Substitutions in a two-helix minibinder against NusG

A phenylalanine in a target loop, touched by both helices of the starting minibinder, lay at the heart of the site. The target was the transcription termination/antitermination protein NusG from Rhodobacterales. Every structure and binding effect described here was predicted by computation, and none was measured.

Target sequence: MLNWYLVQLKPNGHRLAKANLERQGFKTFLPLQNVTKRSAHKFVDRNVPLFPGYMFVELDTSQNAWRKVNSTLGVARIVSLGGTPTPVPSAIVNEFISRCDDGGVLRPIQGLEVGQDVQVLRGPFADFVAKVEEISPDQRVWILIDLLGQSSRISVAEDAIALAS

Starting binder: NKKEELEKELFKIRVKKYQAKEVISKILDKQIKEAKKQGDEKALKKYEELKEFFERKFDDKFEDQEEKIEEELEKLE

Modelled complex:
Amino acid sequence: MLNWYLVQLKPNGHRLAKANLERQGFKTFLPLQNVTKRSAHKFVDRNVPLFPGYMFVELDTSQNAWRKVNSTLGVARIVSLGGTPTPVPSAIVNEFISRCDDGGVLRPIQGLEVGQDVQVLRGPFADFVAKVEEISPDQRVWILIDLLGQSSRISVAEDAIALAS
Amino acid sequence: NKKEELEKELFKIRVKKYQAKEVISKILDKQIKEAKKQGDEKALKKYEELKEFFERKFDDKFEDQEEKIEEELEKLE
Repeated sequence: MLNWYLVQLKPNGHRLAKANLERQGFKTFLPLQNVTKRSAHKFVDRNVPLFPGYMFVELDTSQNAWRKVNSTLGVARIVSLGGTPTPVPSAIVNEFISRCDDGGVLRPIQGLEVGQDVQVLRGPFADFVAKVEEISPDQRVWILIDLLGQSSRISVAEDAIALAS
Repeated sequence: NKKEELEKELFKIRVKKYQAKEVISKILDKQIKEAKKQGDEKALKKYEELKEFFERKFDDKFEDQEEKIEEELEKLE
């Protein structure tokens, strides 16, 4: 029976571990995120693991498969909560796969729409949940926020909110 | 310019944190509810430990990234 597991990686070992696990015939998933990093007075985009130091591997529950994974170059160990390797529900892995592009990079949130609940991420109303009222073509979003029993309409940058649900 | 780039990066980090937390919470909370309904104490403990593991590992990584950017923003203010 095949289950998904987390493996802990050696430092900077995610590419080596992925290659060696796949060479042995294991199916892997390494979710990535795009980050902007400041280097030498410029900003450079690069893809780094979504779960630093960890990746997913699909394997059977045999002791032979666990031993092979634990001895793979780049792998520190299979994650074992409570003394035995802990299976990860496949629904979690499949949901992350569906949210990533073909290269395993997590896609940005799509489909901001009027009427959605959003969380304000910065500014004087940070952490408030508000409802989208209007989306402007200049990357501004008007939101309705409840203050002291009254709705106030404020304008925020599109990048200052996230979907609440 | 520089402030705007840092604010965009902070937003991207928070959005990714929210997306990943949503996936984990939605699925594990459903499994936890089912385990409670069936009285399956072993499954309940397993899913609760797994949820805490994901939350802890996510929070540590995103806190480090957020702190670095927040420190640079403070220098510009």

Binder helix 1 ran from target F43 past Q33–T36 and L106–I109 to the target helix bearing I92, E95, F96 and R99. Binder helix 2 laid phenylalanines against target L6, F51, Y54 and F56. All substitutions were in the binder, and each mutant was compared with the baseline, the best design up to that point.

Mutant 1. K2→A/K26→R was predicted to strengthen binding greatly. Both positions lay in helix 1. K2 had placed a positive charge near target R38, whereas alanine rested against target F43. K26 had lacked a steady partner, whereas arginine formed a salt bridge with target E95, despite the nearby positive charge of target R99. Relieved repulsion and the new ion pair may both have helped, but their shares could not be separated. This mutant became the baseline.

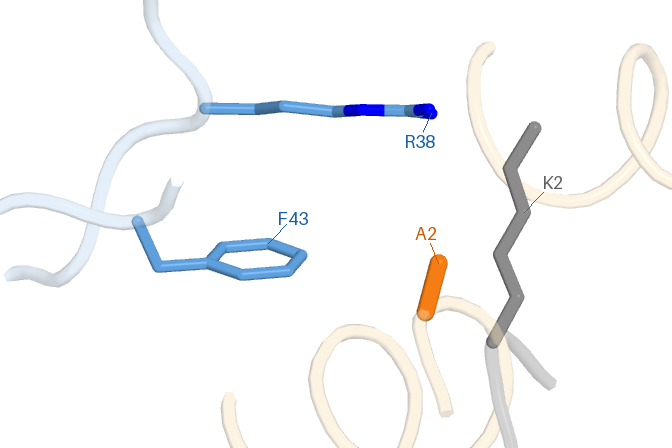
K2→A beside target R38 and F43, with the old side chain in gray, the new one in orange and target residues in blue. Here and below, any dashes link polar atoms that lie close in one sampled model; the text follows the consensus of the predictions, so the two can differ.

Mutant 2. With E9→N/V23→M, computed binding went down sharply. In helix 1, E9 had touched target V35 and hydrogen-bonded to both the backbone and side chain of target T36. The shorter, neutral asparagine lost V35 and the side-chain bond. Methionine kept valine's contacts with target E95 and F96, so position 9 offered the more visible explanation, although a cost from the larger residue at 23 was not excluded.

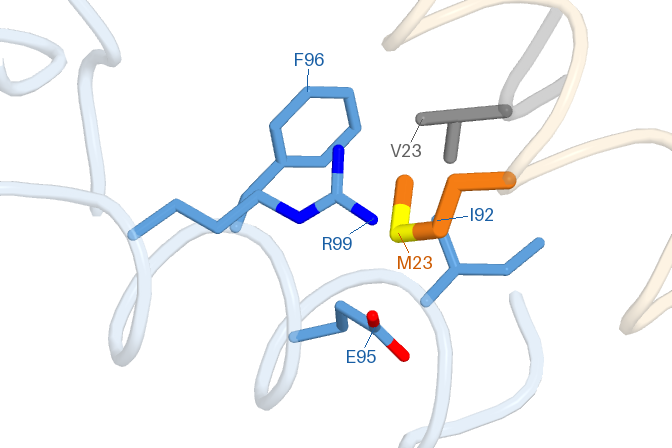
V23→M with target I92, E95, F96 and R99.

Mutant 3. E49→D/L76→F ranked level with the baseline and was not retained. Aspartate at 49 still touched target L81, and residue 76 only grazed target R38 as either leucine or phenylalanine. Both helix 2 positions appeared peripheral.

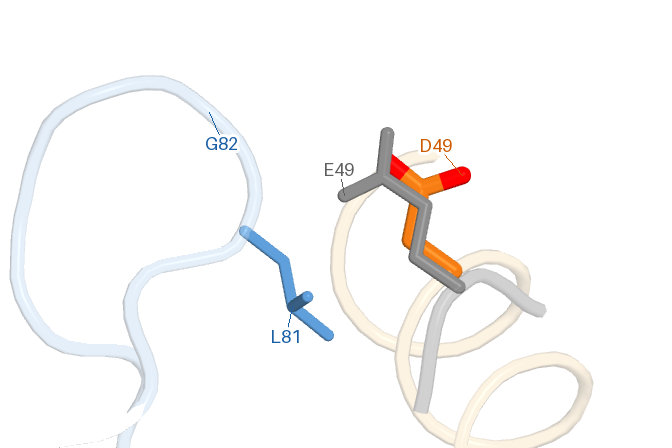
E49→D near target L81 and G82.

Mutant 4. E22→D/L28→N underperformed badly in silico. The complex could not be placed reliably, so the new contacts were unknown. In helix 1, E22 had formed a salt bridge with target R99, and L28 had covered target P89 and I92. Aspartate has less reach than glutamate, and asparagine is a polar partner for a nonpolar patch, so either could have been responsible.

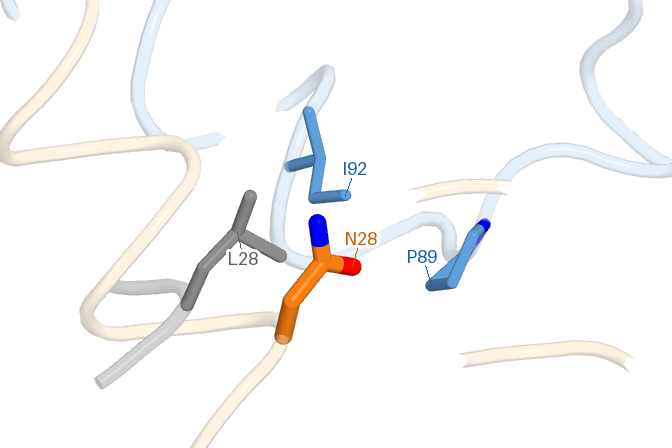
L28→N at target P89 and I92.

Mutant 5. K16→L/A20→P/L28→I was expected to reduce affinity substantially. Leucine at 16 still touched target Q33 but lost target L106 and the lysine's hydrogen bonds to target Q33 and N34. Proline at 20 contacted target L50 as well as F96, while isoleucine at 28 kept target I92 and lost P89. The binder also shifted, giving up contacts with target F43, V35 and I109. Proline disrupts helical backbone hydrogen bonding, so distortion in the middle of helix 1 was a plausible, unproven cause.

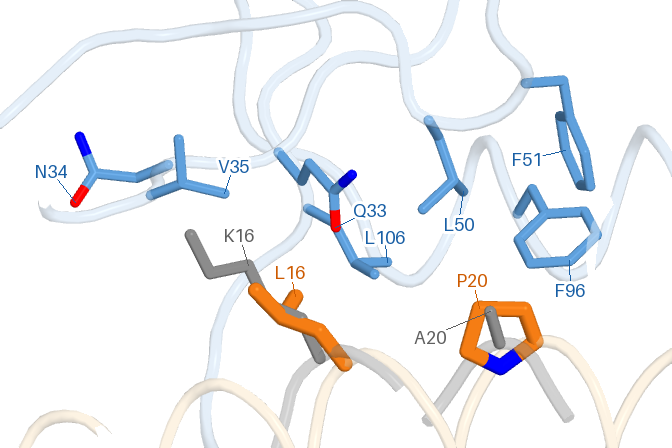
K16→L and A20→P among target Q33, N34, L50, F51, F96 and L106.

Mutant 6. L6→K/E49→D ranked lower than the baseline. Binder L6, in helix 1, had leaned on target F43, but lysine found no lasting contact. The binder moved, and its A2 left target F43 while its E9 lost target V35 and the bond to the T36 backbone. Aspartate at 49 again touched target L81. Because it had been tolerated in mutant 3, loss of the hydrophobic leucine was the likelier cause.

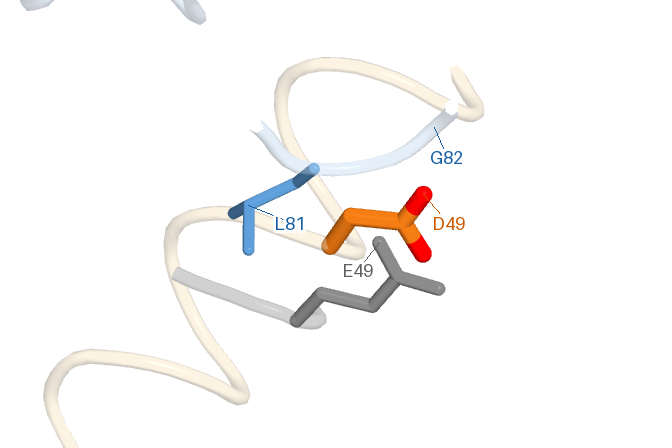
E49→D alongside target L81 and G82.

Mutant 7. For E5→R/V23→F, computed binding fell steeply. No trustworthy arrangement of the complex emerged. E5 had lain against target F43, and V23 against target E95 and F96. Arginine may have been repelled by target R38, or phenylalanine may have been too bulky to sit against the target helix.

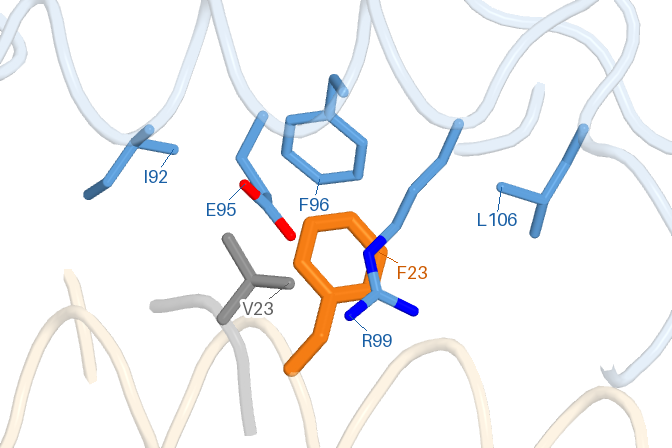
V23→F facing target I92, E95, F96, R99 and L106.

Mutant 8. A2→H/Y18→W/L50→F was predicted to weaken binding severely. Here the binder's position was too uncertain to read contacts from. Previously, A2 had touched target F43, Y18 had brushed target L121 and D159, and binder L50 in helix 2 had met target L81 and T86. Every substitution added bulk, which suggested crowding without showing where.

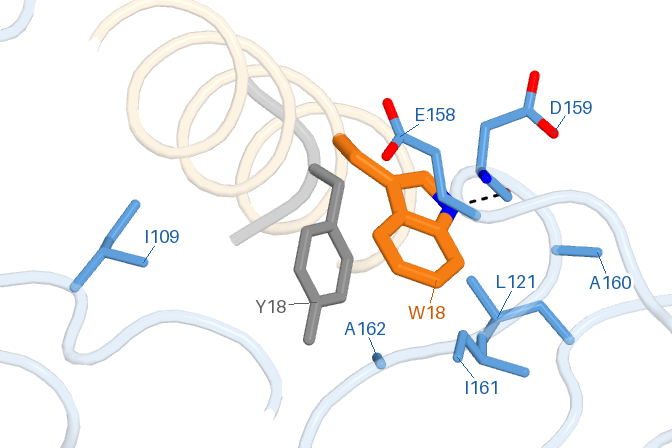
Y18→W near target I109, L121, E158 and D159.

Mutant 9. K16→I outperformed the baseline in silico. Isoleucine gave up the lysine's hydrogen bonds to target Q33 and N34 but stayed against target Q33 and L106. One helical turn away, binder K12 took over hydrogen bonding to target N34, through both its backbone and side chain. Position 16 thus appeared to suit a nonpolar residue, with a neighbour satisfying the polar groups. The leucine in mutant 5 had been accompanied by a proline and so had not tested this cleanly. K16→I was carried forward.

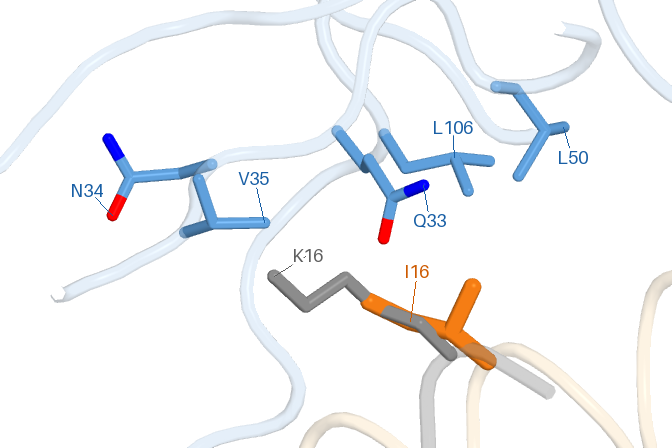
K16→I with target Q33, N34, V35, L50 and L106.

Mutant 10. E49→F left computed binding essentially unchanged. Glutamate had only skimmed target L81 and G82, whereas the ring spread over target V79, S80, L81 and T86. Binder F53 meanwhile lost target L81, so the new packing may partly have replaced existing packing. The baseline stood.

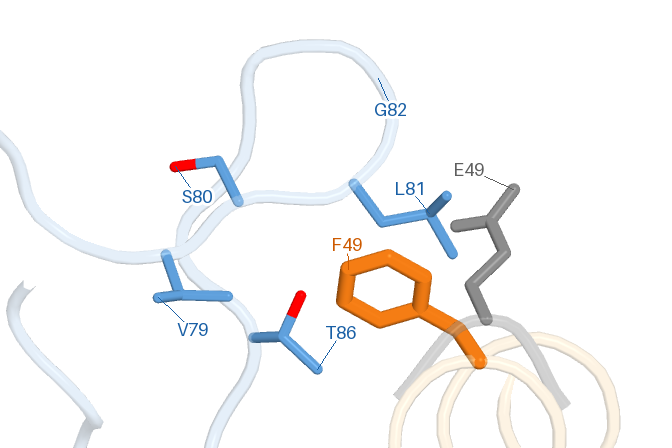
E49→F over target V79, S80, L81, G82 and T86.

Mutant 11. K3→L/L28→F ranked neither higher nor lower. Residue 3, near the start of helix 1, had no steady target contact in either form. Phenylalanine at 28 covered target P89 and I92 as leucine had, suggesting that this patch accepted a larger hydrophobic residue without rewarding it. Neither substitution was kept.

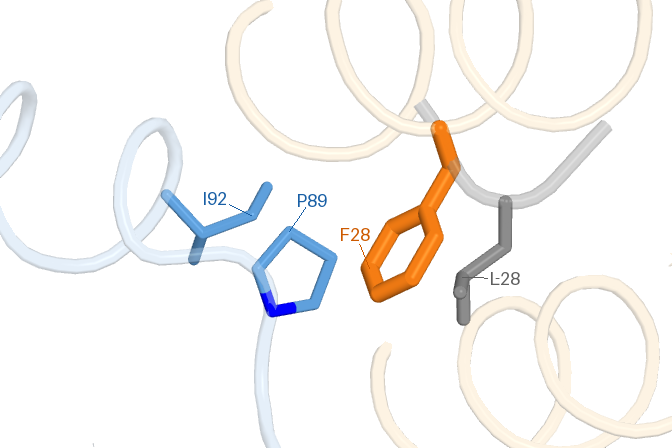
L28→F against target P89 and I92.

Mutant 12. E22→R/I24→M was expected to reduce affinity. E22 was only loosely in touch with target R99 in this baseline, and arginine, which shares the charge of R99, found no partner. Methionine preserved isoleucine's contacts with target F51 and F96, but in helix 2, F58 lost target P52 and Y54 and F62 lost target L50. Either the charge reversal or a disturbed hydrophobic centre could have accounted for the decline.

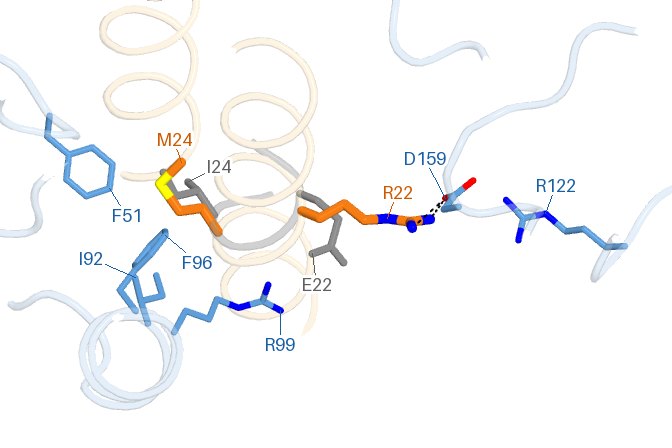
E22→R and I24→M with target F51, I92, F96, R99, R122 and D159.

Mutant 13. Computed binding went up with E5→I/V15→N/Y18→H, all in helix 1. Isoleucine at 5 kept the contact with target F43, offering the ring a fully nonpolar partner. V15 had touched target I109, whereas asparagine also reached target P108 and hydrogen-bonded to the I109 backbone. Residue 18 had no stable contact before or after. Nearby, binder Q19 gained hydrogen bonds to target R99 and the R107 backbone. Better polar pairing along this loop was a reasonable explanation, but no substitution was isolated. All three entered the baseline.

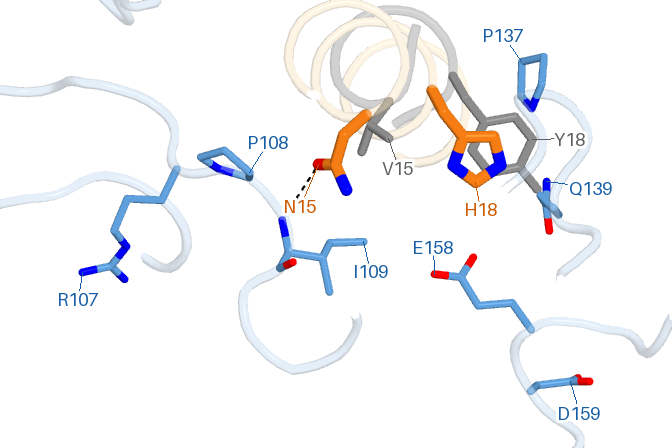
V15→N and Y18→H near target R107, P108, I109, E158 and D159.

Mutant 14. E9→N/E22→K/K46→M underperformed in silico. As in mutant 2, asparagine at 9 lost target V35 and the bond to the T36 side chain. Lysine at 22 gave up the salt bridge with target R99, which was present in this baseline. Methionine at 46, in helix 2, added target T86 to the existing P87 contact, while binder N15 lost its bond to the target I109 backbone. The result was consistent with a preference for glutamate at 9 and 22, although neither was tested alone.

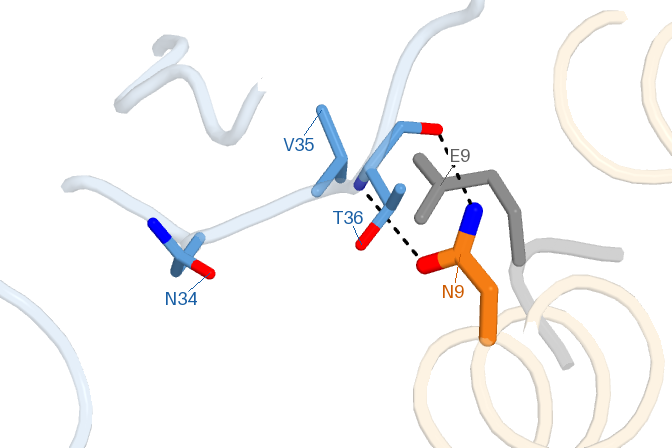
E9→N along target N34, V35 and T36.

Mutant 15. L50→V made no appreciable difference to predicted binding and was set aside. This binder leucine had made only glancing contact with target L81 and T86–P89, and valine merely brushed L81, T86 and P87. Apparently there was little to lose by shortening it.

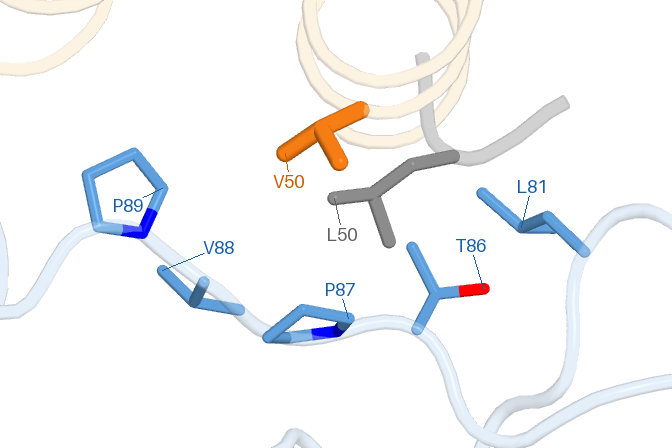
L50→V near target L81, T86, P87, V88 and P89.

Mutant 16. A2→D performed on a par with the baseline in silico. Aspartate kept the contact with target F43 and added a salt bridge to target R38. An exposed ion pair at a helix end may barely repay the cost of displacing water. Alanine remained.

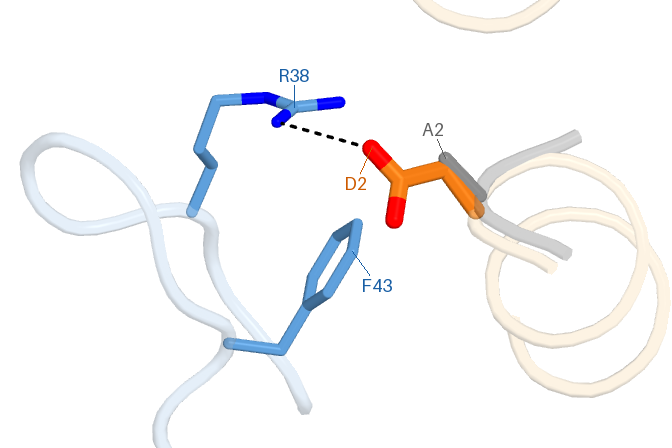
A2→D beside target R38 and F43.

Mutant 17. F11→R/V23→I was not expected to alter affinity noticeably, and the baseline was kept. Neither residue at 11 steadily engaged the target. Isoleucine at 23 added target I92 and R99 to valine's contacts with E95 and F96. Its tolerance, compared with the methionine and phenylalanine mutants, hinted that compact, branched side chains fitted best here.

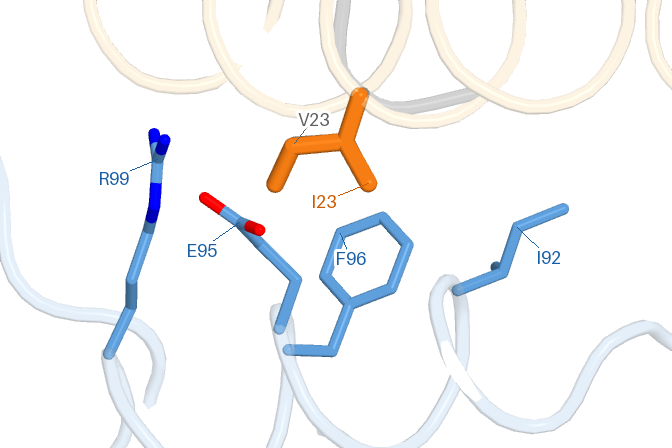
V23→I against target I92, E95, F96 and R99.

Mutant 18. With K12→S, computed binding held steady. Lysine had hydrogen-bonded to target N34 and touched target P108, while serine scarcely reached either. The K12 bonds therefore seemed dispensable, which cast doubt on their role in the gain of mutant 9. The substitution was not adopted.

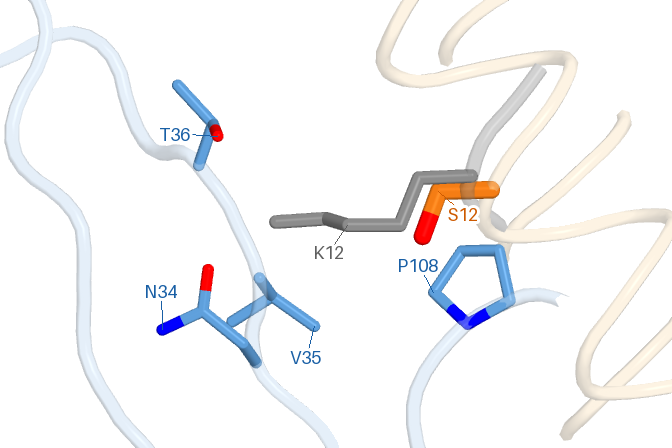
K12→S near target N34, V35, T36 and P108.

The best design overall was mutant 13, carrying K2→A/E5→I/V15→N/K16→I/Y18→H/K26→R. It was predicted to bind far more strongly than the starting design, with a confidently modelled interface.

Final binder: NAKEILEKELFKIRNIKHQAKEVISRILDKQIKEAKKQGDEKALKKYEELKEFFERKFDDKFEDQEEKIEEELEKLE

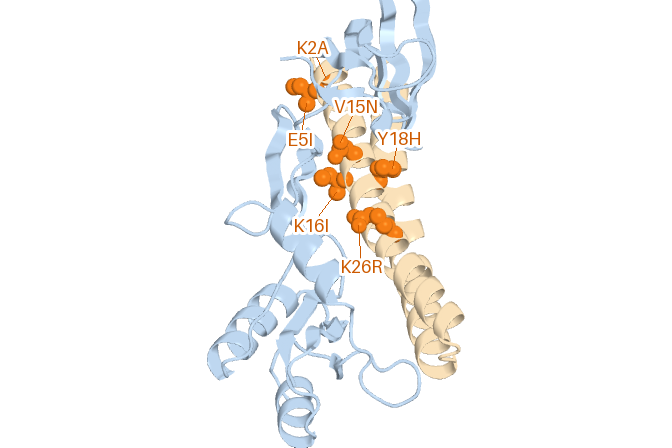
The whole final complex, with the target in pale blue, the binder in pale orange and side chains that differ from the start as orange spheres.

The predictions favored a hydrophobic centre, with binder A20, V23 and I24 around target F96 and F51, and binder I27 and L28 over target I92. Binder F53, F54, F58 and F62 covered the surface around target L6, F51 and Y54, although they were never varied. Nonpolar residues at binder positions 5 and 6 suited target F43, and isoleucine at 16, the only gain isolated by a single substitution, suited target Q33 and L106.

Around this centre, the favored polar residues were binder E9 for target T36, N15 and Q19 for the backbone of target R107–I109, E22 for target R99, and R26 for target E95. The predictions argued against positive charge at binder positions 2, 5, 6 and 22, proline at 20, large residues at 23, asparagine at 9 or 28, and added bulk at 2, 18 and 50 together, though all of these warnings came from combined substitutions. Extra contacts at the rim, from aspartate at 2 or phenylalanine at 49, brought no computed benefit.